Client: The target is human MKRN2 opposite strand protein (MKRN2OS), and the binder is an antibody Fv. Where do they meet?

Target: MHCAEAGKALIKFNHCEKYIYSFSVPQCCPLCQQDLGSRKLEDAPVSIANPFTNGHQEKCSFLLRPTQGTFLREYDGRSDLHVGITNTNGVVYNYSAHGVQRDGEGWEESISIPLLQPNMYGMMEQWDKYLEDFSTSGAWLPHRYEDNHHNCYSYALTFINCVLMAEGRQQLDKGEFTEKYVVPRTRLASKFITLYRAIREHGFYVTDCPQQQAQPPEGGGLC

Starting binder: VH: QVQLVQSGAEVKKPGATVKISCKVSGYTFTDYYMHWVQQAPGKGLEWMGYINPNSGYTKYDPKFQGRVTITADTSTDTAYMELSSLRSEDTAVYYCARGGSYDWYEGSNYFDYWGQGTLVTVSS VL: DIVMTQSPDSLAVSLGERATINCKSSQSVLYSSNNKNYLAWYQQKPGQPPKLLIYWASTRESGVPDRFSGSGSGTDFTLTISSLQAEDVAVYYCQQYYDYWTFGQGTKLEQL

Folding the sequences together gives this model.
Amino acid sequence: MHCAEAGKALIKFNHCEKYIYSFSVPQCCPLCQQDLGSRKLEDAPVSIANPFTNGHQEKCSFLLRPTQGTFLREYDGRSDLHVGITNTNGVVYNYSAHGVQRDGEGWEESISIPLLQPNMYGMMEQWDKYLEDFSTSGAWLPHRYEDNHHNCYSYALTFINCVLMAEGRQQLDKGEFTEKYVVPRTRLASKFITLYRAIREHGFYVTDCPQQQAQPPEGGGLC
Amino acid sequence: QVQLVQSGAEVKKPGATVKISCKVSGYTFTDYYMHWVQQAPGKGLEWMGYINPNSGYTKYDPKFQGRVTITADTSTDTAYMELSSLRSEDTAVYYCARGGSYDWYEGSNYFDYWGQGTLVTVSS
Amino acid sequence: DIVMTQSPDSLAVSLGERATINCKSSQSVLYSSNNKNYLAWYQQKPGQPPKLLIYWASTRESGVPDRFSGSGSGTDFTLTISSLQAEDVAVYYCQQYYDYWTFGQGTKLEQL
């Protein structure tokens, strides 16, 4: 996959009582062929945020990427995700059956979760040392890798919990972290991938406008 | 009905130690930070420190360095603040205040409930 | 250290009139990752503990009357009382909770 496609913006606009998604406002409506000068749209087009970022530009962050390929071009929604932790220079520490890798490339299309919160900024000065010391322990040798209980995800969470312990904060439960912080982001990413691929293949994507629900009348009541 | 009830007023001499209690009810004591705040007469509010009652972890403002000790007794749902080597400028009202949950992501630390305050007077 | 400075130190406002209190932080208290301002406002009446009015700069605490509102972002914040009531005579404090916990020096609001 080319890095230029990872930065492509999406828009949504309303025409023909449908939401239409595209890379830019087209010359003509793809549904009715009417010319779409800016005065023809009832509402301004809405920009759809790209959920992916260059992980090597993220400091002190939890990153997700597909184990194989990239999100926008190759990810099938079923395949494993790989995770890692960035240091203050955007180097991605990640654990696999090959041990801890310190990647300077390969994470340019990632989901990012920043790990430093307010009242934790003193930790930034020690982050790289803590991450390196953690990563050179005997716990993360290649032969200790195990798919279910000692993997890339447990490596990242164990490090996060070491940081939280040093700051006197509650330890993260794996299920809670996944449900509160990972799943919402992967859901947004999944929707974006669907839109992106449809627009790339067909030029646009269409959904029903919420106005198919009855509009509230002027001054009307709600149940 | 969240309540923080503090121990009564104290009169102390310079060099003495005071220990103030803050007993909570109406919520799970170990789910929230407990903060302590000083207010000298006619003055503003100054943060002293906190405790995580679940772990016992504490953090203090450097200006109280070495003189303040905050503790928690989870069997009685009571936090304590002990201030040693008292000086006349320590004459103040001392408040306990409930901070936000210590959930990592929601790390809110504004103070939603306060004790009634404990006046400590330091005089010779 | 984030220093919080309030203005004015005191003001007198007639019943039913608008009161405006400003608070300035020496550093931004806006956390870009969640787009929240780590700022609160408290009311303190004589002989009473502080009472939380506003958090996240503009969110009103449950039970606080609609006449209280907070606004601002980054380093500059405002507490507004749209129509002063007699029971609003108090000292008001802003507080940042972005990096440690520091309070403004307080603003004494009096009935004119």
């Amino acid at each position: 996959m080319h890095c230029a496609e990872a930065g492509k913006a999406l828009i949504k606009f309303n025409h023909c009582e449908k939401y239409i998604y595209s890379f830019s406002v087209p010359q003509c409506c793809p549904l009715c062929q009417q010319d779409l000068g800016s005065r023809k749209l009832e509402d301004a087009p809405v920009s759809i945020a790209n959920p992916f970022t260059n992980g090597h530009q993220e400091k002190c962050s939890f990153l997700l990427r597909p184990t194989q390929g990239t999100f926008l071009r190759e990810y099938d929604g079923r395949s494993d995700l790989h995770v890692g932790i960035t240091n203050t220079n955007g180097v991605v520490y990640n654990y696999s059956a090959h041990g801890v890798q310190r990647d300077g490339e390969g994470w340019e299309e990632s989901i990012s979760i920043p790990l430093l919160q307010p009242n934790m900024y003193g930790m930034m000065e020690q982050w790289d040392k803590y991450l390196e010391d953690f990563s050179t322990s005997g716990a993360w040798l290649p032969h200790r890798y195990e798919d279910n209980h000692h993997n890339c995800y447990s490596y990242a969470l164990t490090f996060i919990n070491c940081v939280l312990m040093a700051e006197g904060r509650q330890q993260l439960d794996k299920g809670e972290f996944t449900e509160k912080y990972v799943v919402p982001r992967t859901r947004l990413a999944s929707k974006f991938i669907t839109l992106y691929r449809a627009i790339r293949e067909h030029g646009f994507y269409v959904t029903d406008c919420p106005q198919q629900q009855a509009q509230p009348p002027e001054g009307g009541g709600l149940c | 009905q969240v309540q923080l009830v503090q121990s009564g007023a104290e009169v102390k001499k310079p060099g003495a130690t005071v220990k103030i209690s803050c007993k909570v009810s109406g919520y799970t004591f170990t789910d929230y930070y407990m903060h302590w705040v000083q207010q000298a007469p006619g003055k503003g509010l100054e943060w002293m420190g906190y405790i995580n009652p679940n772990s016992g972890y504490t953090k203090y403002d450097p200006k109280f360095q070495g003189r303040v000790t905050i503790t928690a007794d989870t069997s009685t749902d009571t936090a304590y603040m002990e201030l040693s080597s008292l000086r006349s400028e320590d004459t103040a009202v001392y408040y306990c205040a409930r901070g936000g949950s210590y959930d990592w992501y929601e790390g809110s630390n504004y103070f939603d409930y306060w004790g009634q305050g404990t006046l400590v007077t330091v005089s010779s | 250290d984030i220093v919080m400075t309030q203005s004015p130190d005191s003001l007198a406002v007639s019943l039913g009139e608008r009161a405006t209190i400003n608070c300035k932080s020496s550093q931004s208290v806006l956390y870009s990752s969640n787009n929240k301002n780590y700022l609160a406002w408290y009311q303190q009446k004589p002989g009473q503990p502080p009472k939380l009015l506003i958090y996240w700069a503009s969110t009103r605490e449950s039970g606080v009357p609609d006449r209280f509102s907070g606004s601002g972002s980054g380093t500059d914040f405002t507490l507004t009382i749209s129509s002063l009531q007699a029971e609003d005579v108090a000292v008001y404090y802003c507080q940042q909770y972005y990096d440690y916990w520091t309070f403004g020096q307080g603003t004494k609001l009096e009935q004119l």

Consultant: The site spans I113 to Y121, mostly loop, and a helix-and-loop region from L164 to R185. Target residues carry no prefix, while H: and L: mark the binder's heavy and light chains, each numbered sequentially. H:W104 sits among I113, L115, L164, L172, F177 and Y181, and light-chain aromatics line Q117 to Y121. All structures and outcomes here are computed predictions, not measurements.

Client: Would the first step, L:W101R, likely compromise the binder's hold?

Consultant: Yes, the predicted hold weakens. The CDR-L3 tryptophan rests against N119, and with arginine the binder has no reliable placement. A flexible, charged side chain may be a poor substitute for that broad ring.

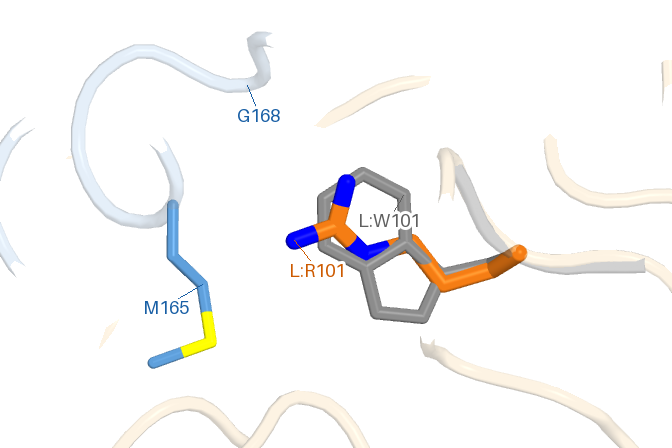
L:W101R with target M165 and G168, showing the old side chain in gray, the new in orange and target residues in blue. Here and below, any dashes link polar atoms that lie close in one sampled model; only those that persist from model to model count as bonds in the text.

Client: How does H:Y105F affect the thermodynamic favourability of binding?

Consultant: It is predicted to go down. This CDR-H3 tyrosine lies against Y181 and hydrogen-bonds to it through its own backbone. Phenylalanine removes only the hydroxyl, yet the pose becomes uncertain, which those contacts don't explain.

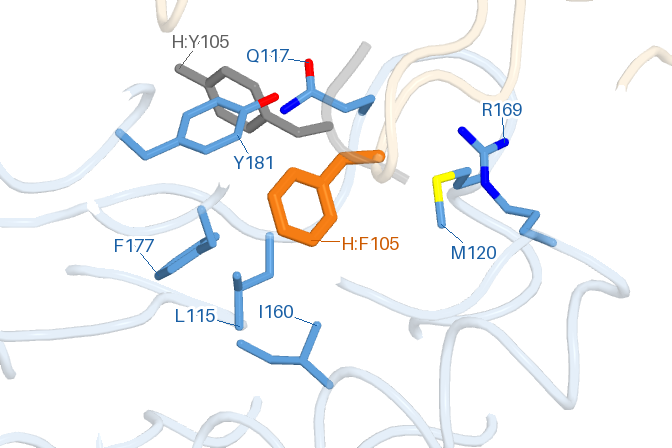
H:Y105F with target residues including L115, F177 and Y181.

Client: Does H:S108D + H:Y110A + L:S33Y enhance affinity?

Consultant: Yes, predicted affinity rises, making this the reference, the design that further swaps build on. Neither CDR-H3 position has a steady contact before or after, and L:Y33 in CDR-L1 meets P114 as serine did. No single swap can take the credit.

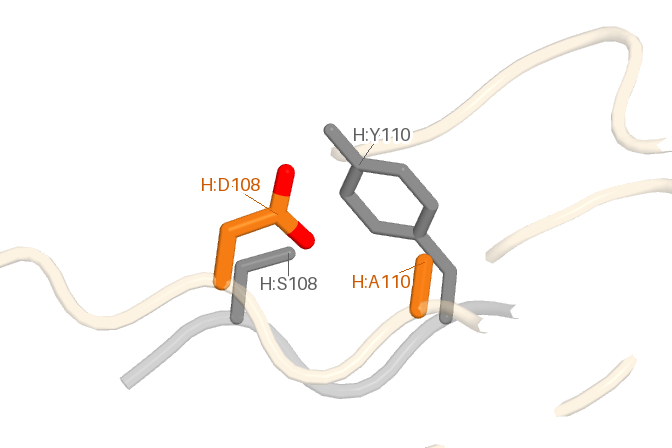
H:S108D + H:Y110A, with no target residue close enough to draw.

Client: Is binding stronger or weaker with H:S101T + H:G107A + L:Y33D?

Consultant: Weaker, as modelled. The ring against P114 is removed, and no dependable pose emerges. Neither heavy-chain position holds the target in the reference, though replacing glycine may restrict the shape of CDR-H3.

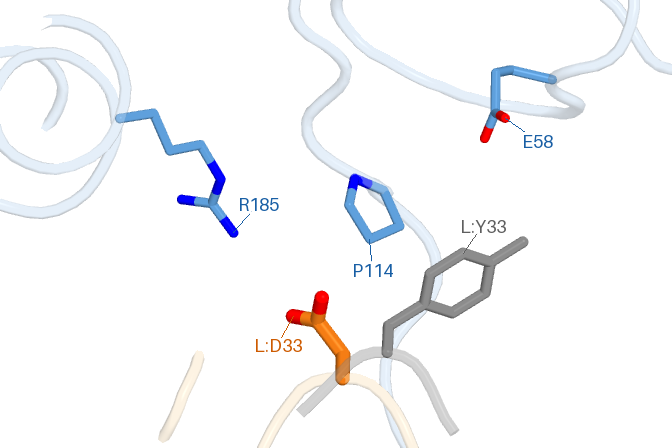
L:Y33D with target E58, P114 and R185.

Client: Would H:G107A + L:Y33S compromise the hold?

Consultant: Yes, that is the prediction. Again the ring on P114 goes and the placement is unclear. This step and the previous one share H:G107A, which casts suspicion on it without isolating it.

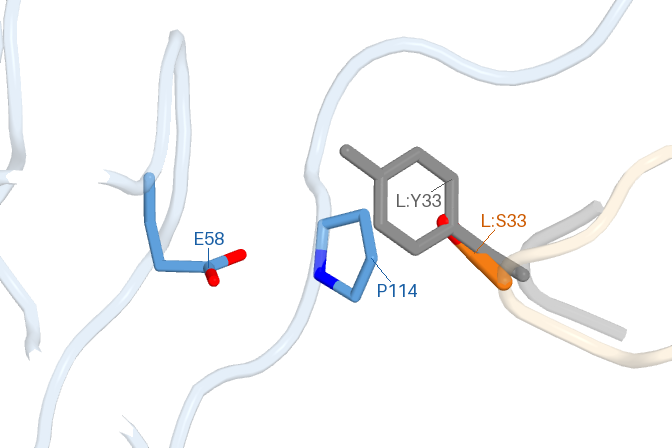
L:Y33S with target E58 and P114.

Client: What happens to favourability with H:S101Y + H:Y102F + L:Y33S?

Consultant: Computed favourability falls sharply. In the reference, H:Y102 lies against R169 and Q170, L:Y33 meets P114, and H:S101 has no steady partner. The variant has no trustworthy pose, so I can't apportion the loss.

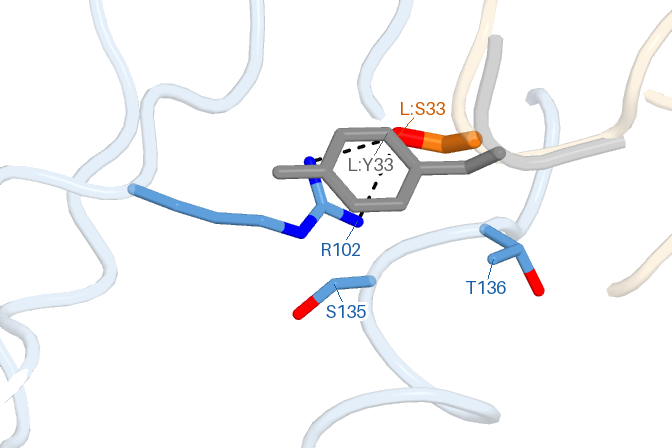
L:Y33S with target R102, S135 and T136.

Client: Does H:S101T + H:A110P + L:Y33S enhance affinity over the reference?

Consultant: Slightly, in the prediction, so it becomes the reference. L:S33 only grazes P114, and the swapped heavy-chain positions still lack steady contacts. Elsewhere, H:Y102 and H:W104 gain hydrogen bonds to the backbones of Q170 and L115, while H:D103 loses its bond to Y181 and nears the like-charged E176. CDR-H3 may be settling differently.

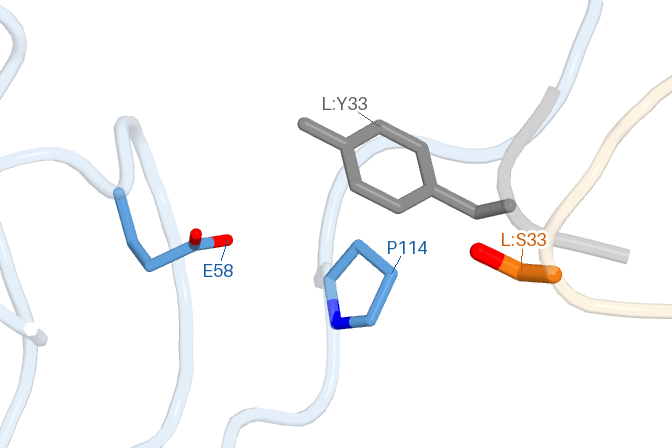
L:Y33S with target E58 and P114.

Client: Stronger or weaker for H:G99S + H:P110A + L:S33D?

Consultant: Much weaker, by prediction, with no reliable pose. Of the replaced residues only L:S33 even brushes the target, so lost contacts explain little. Perhaps CDR-H3 needs the small size or flexibility of H:G99.

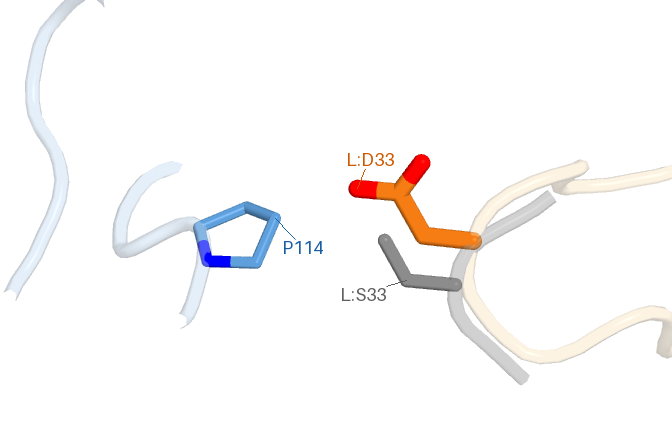
L:S33D with target P114.

Client: Would H:T101S + H:P110A + L:S33D loosen the hold?

Consultant: Unlikely; the modelled hold stays about the same, and the reference stands. L:D33 rests on P114 and hydrogen bonds form to Y181 and R185, while others to the G168 and N119 backbones disappear. Two of these swaps recur from the previous step, which points toward H:G99S as the trouble there.

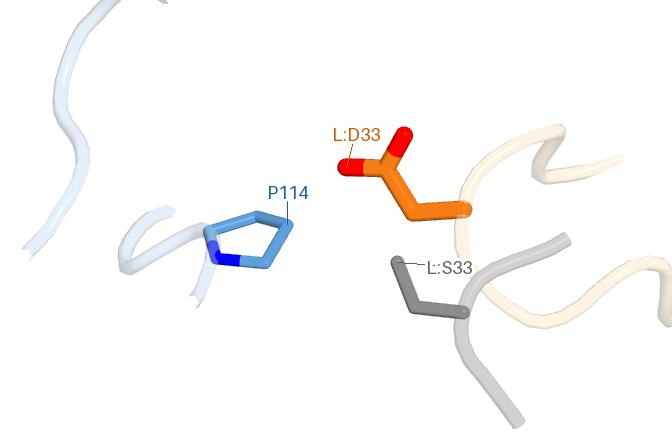
L:S33D with target P114.

Client: How does favourability respond to H:S55T + H:P110A + L:S33D?

Consultant: It is predicted to rise, and all three swaps carry forward. L:D33 now lies against P114 and forms a salt bridge with R185, while H:D103 regains its bond to Y181. In CDR-H2, H:T55 gives up serine's faint touch on G168, and H:A110 has no steady partner. The charge pair plausibly helps, though it isn't isolated.

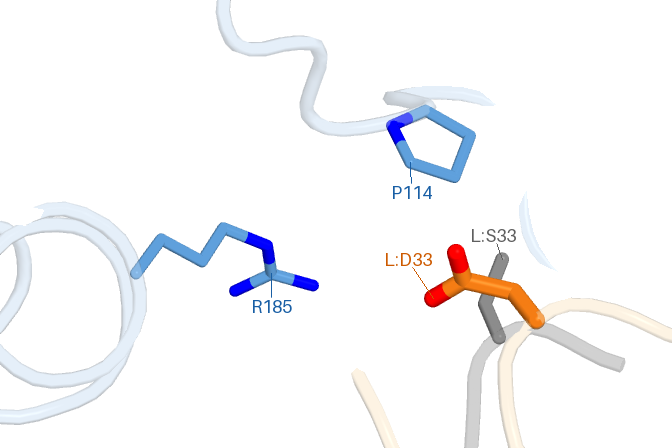
L:S33D with target P114 and R185.

Client: Does H:D108W enhance affinity?

Consultant: No, expected affinity is comparable, so aspartate stays. By now it hydrogen-bonds to N119 and forms a salt bridge with R169. Tryptophan leans on both instead, apparently trading polar attraction for packing of similar worth.

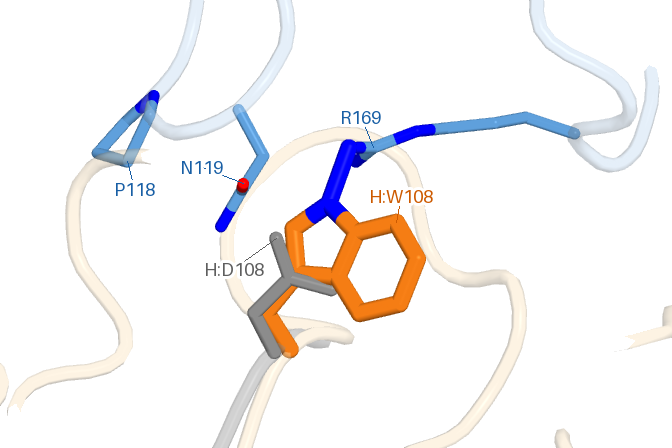
H:D108W with target P118, N119 and R169.

Client: Which word fits H:D31E + H:T55S, stronger or weaker?

Consultant: Stronger, as predicted binding goes, and this becomes the reference. Neither position holds the target before or after, and H:D103 even loses its salt bridge with K180 and its bond to Y181. The contacts don't explain the gain.

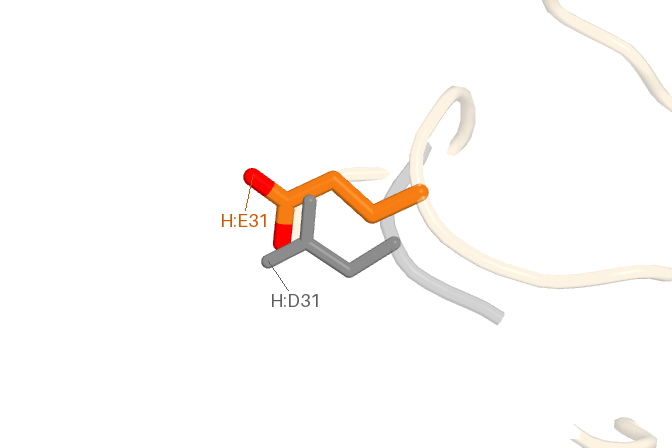
H:D31E, with no target residue close enough to draw.

Client: Would H:E31D alone compromise the hold?

Consultant: Unlikely; the predicted hold is similar, and H:E31 stays. Neither acid engages the target from this CDR-H1 position. That suggests H:T55S mattered more in the previous step.

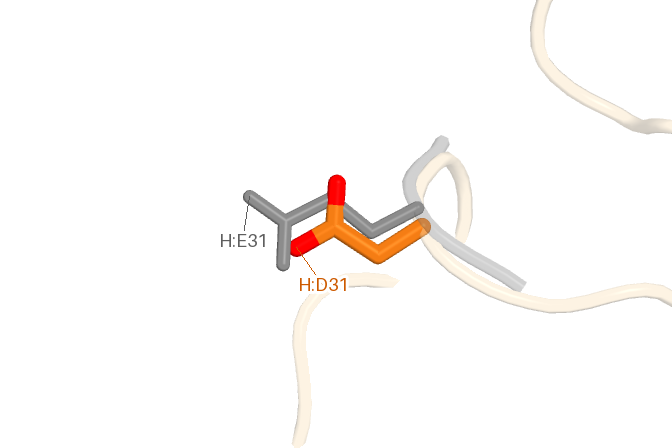
H:E31D, with no target residue close enough to draw.

Client: How is favourability affected by H:E31D + H:H35Y + H:S55T?

Consultant: It drops steeply in the prediction. H:T55 skims G168 and the CDR-H1 positions remain without steady contacts, but H:Y102 and H:W104 lose their bonds to the Q170 and L115 backbones. Apart from H:H35Y, this is the previous reference, so the bulkier tyrosine may deepen the loss by displacing CDR-H3.

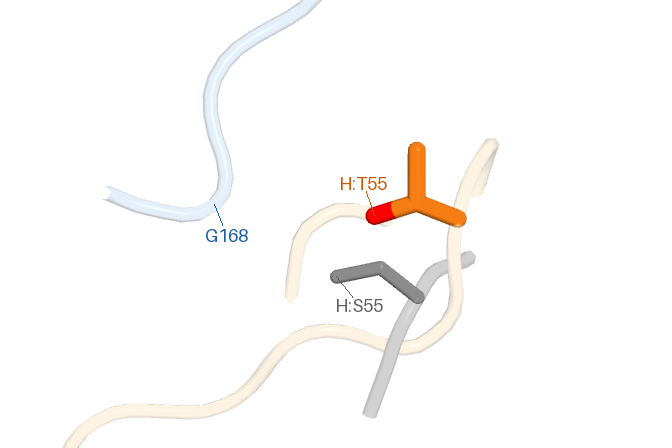
H:S55T with target G168.

Client: Does H:S55T + H:D103E show enhanced affinity?

Consultant: Yes, computed affinity edges up, and both swaps are kept. H:D103 sits near the negative E176, whereas H:E103 avoids that and bonds to R169 through its own backbone. Neither H:S55 nor H:T55 has a steady contact. Reduced repulsion is a reasonable guess, though the swaps come together.

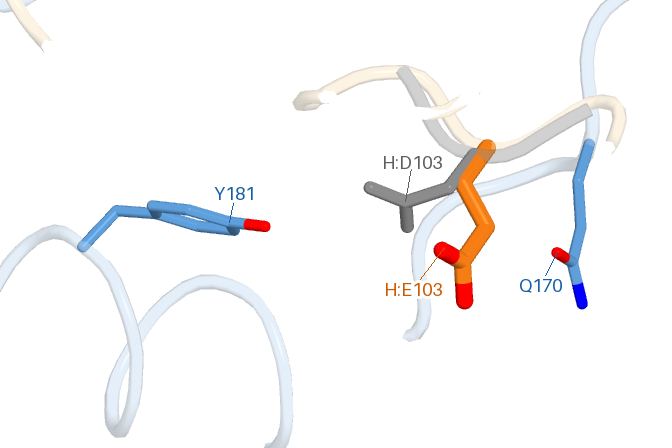
H:D103E with target Q170 and Y181.

Client: Stronger or weaker with H:Y105I + L:Y38V?

Consultant: Far weaker, as modelled. H:Y105 covers Q117 and Y181, and L:Y38 in CDR-L1 meets P118; without them the placement is uncertain. Smaller branched side chains probably can't reproduce those flat surfaces, but either swap could dominate.

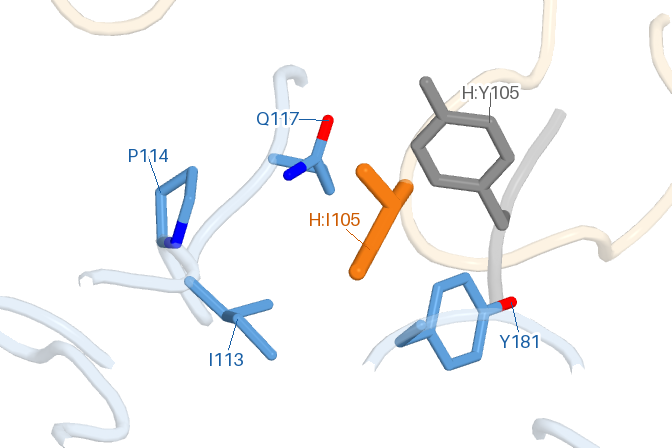
H:Y105I with target I113, P114, Q117 and Y181.

Client: Would H:E31D compromise the hold of the current reference?

Consultant: Unlikely; the expected hold is about unchanged. Again neither acid has a steady target partner, and the reference keeps glutamate.

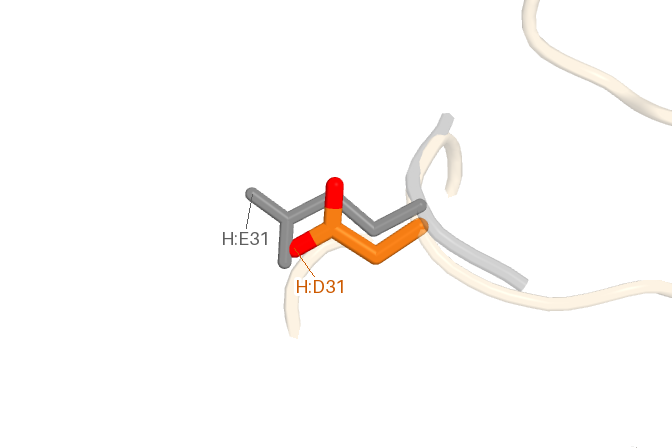
H:E31D, with no target residue close enough to draw.

Client: What does H:E31D + H:T55K + L:S32E do to favourability?

Consultant: Predicted favourability goes down. None of these positions holds the target in the reference, and afterwards H:K55 merely brushes Q171. The H:K59 salt bridge to E167 and the H:E103 bond to R169 vanish. Since H:E31D alone is neutral, one or both new charges probably disturb the interface indirectly.

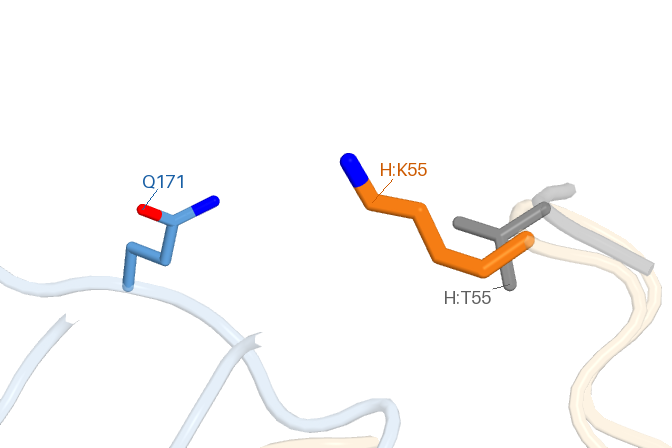
H:T55K with target Q171.

Client: Does H:E103G enhance affinity?

Consultant: No, predicted affinity is greatly diminished, with no dependable pose. Glycine could in principle make glutamate's backbone bond to R169, so the cause may be added flexibility right beside H:W104.

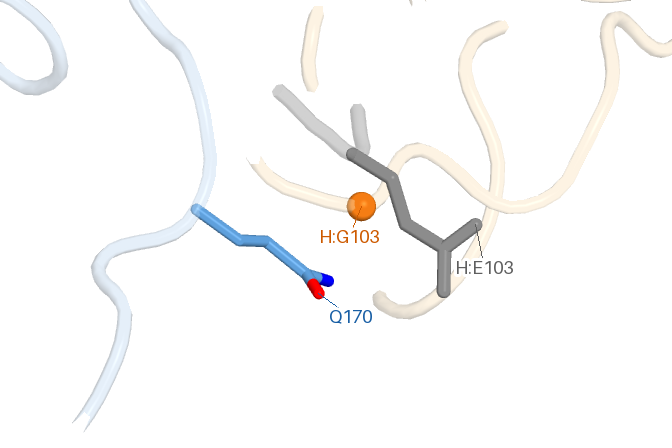
H:E103G with target Q170.

Client: Which design comes out best overall?

Consultant: The one carrying H:D31E + H:S55T + H:S101T + H:D103E + H:S108D + H:Y110A + L:S33D. It is predicted to bind far better than the start, with moderate confidence in its interface.

Final binder: VH: QVQLVQSGAEVKKPGATVKISCKVSGYTFTEYYMHWVQQAPGKGLEWMGYINPNTGYTKYDPKFQGRVTITADTSTDTAYMELSSLRSEDTAVYYCARGGTYEWYEGDNAFDYWGQGTLVTVSS VL: DIVMTQSPDSLAVSLGERATINCKSSQSVLYSDNNKNYLAWYQQKPGQPPKLLIYWASTRESGVPDRFSGSGSGTDFTLTISSLQAEDVAVYYCQQYYDYWTFGQGTKLEQL

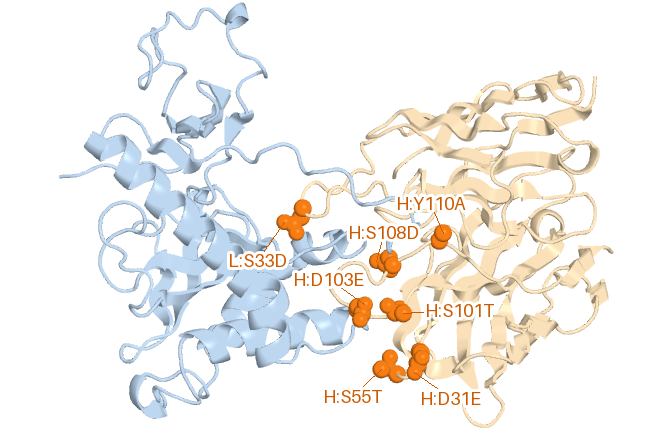
The whole final complex, with the target pale blue, the binder pale orange and side chains that differ from the start as orange spheres.

Client: So what does this target want from a binder?

Consultant: The predictions favour an aromatic core with polar partners around it. H:W104, never swapped, fills the hydrophobic patch around L115, L164, L172 and F177. Beside it, H:Y102 meets R169 and Q170, and H:Y105 covers Q117 and Y181, where even phenylalanine does worse. L:Y31, L:Y38 and L:Y98 surround P118, while L:W101 and the CDR-L3 backbone hold N119.

Around that core, the favoured design pairs L:D33 with R185, H:K59 with E167 and H:D108 with R169, although tryptophan serves about equally in place of H:D108. H:Y33 and H:N52 hydrogen-bond to the G168 backbone.

The predictions argue against replacing the interface rings with charged or smaller branched side chains, and against glycine in place of H:E103. More tentatively, they discourage enlarging H:H35, H:G99 or H:G107, which make no steady target contact but may let CDR-H3 take the shape this site needs.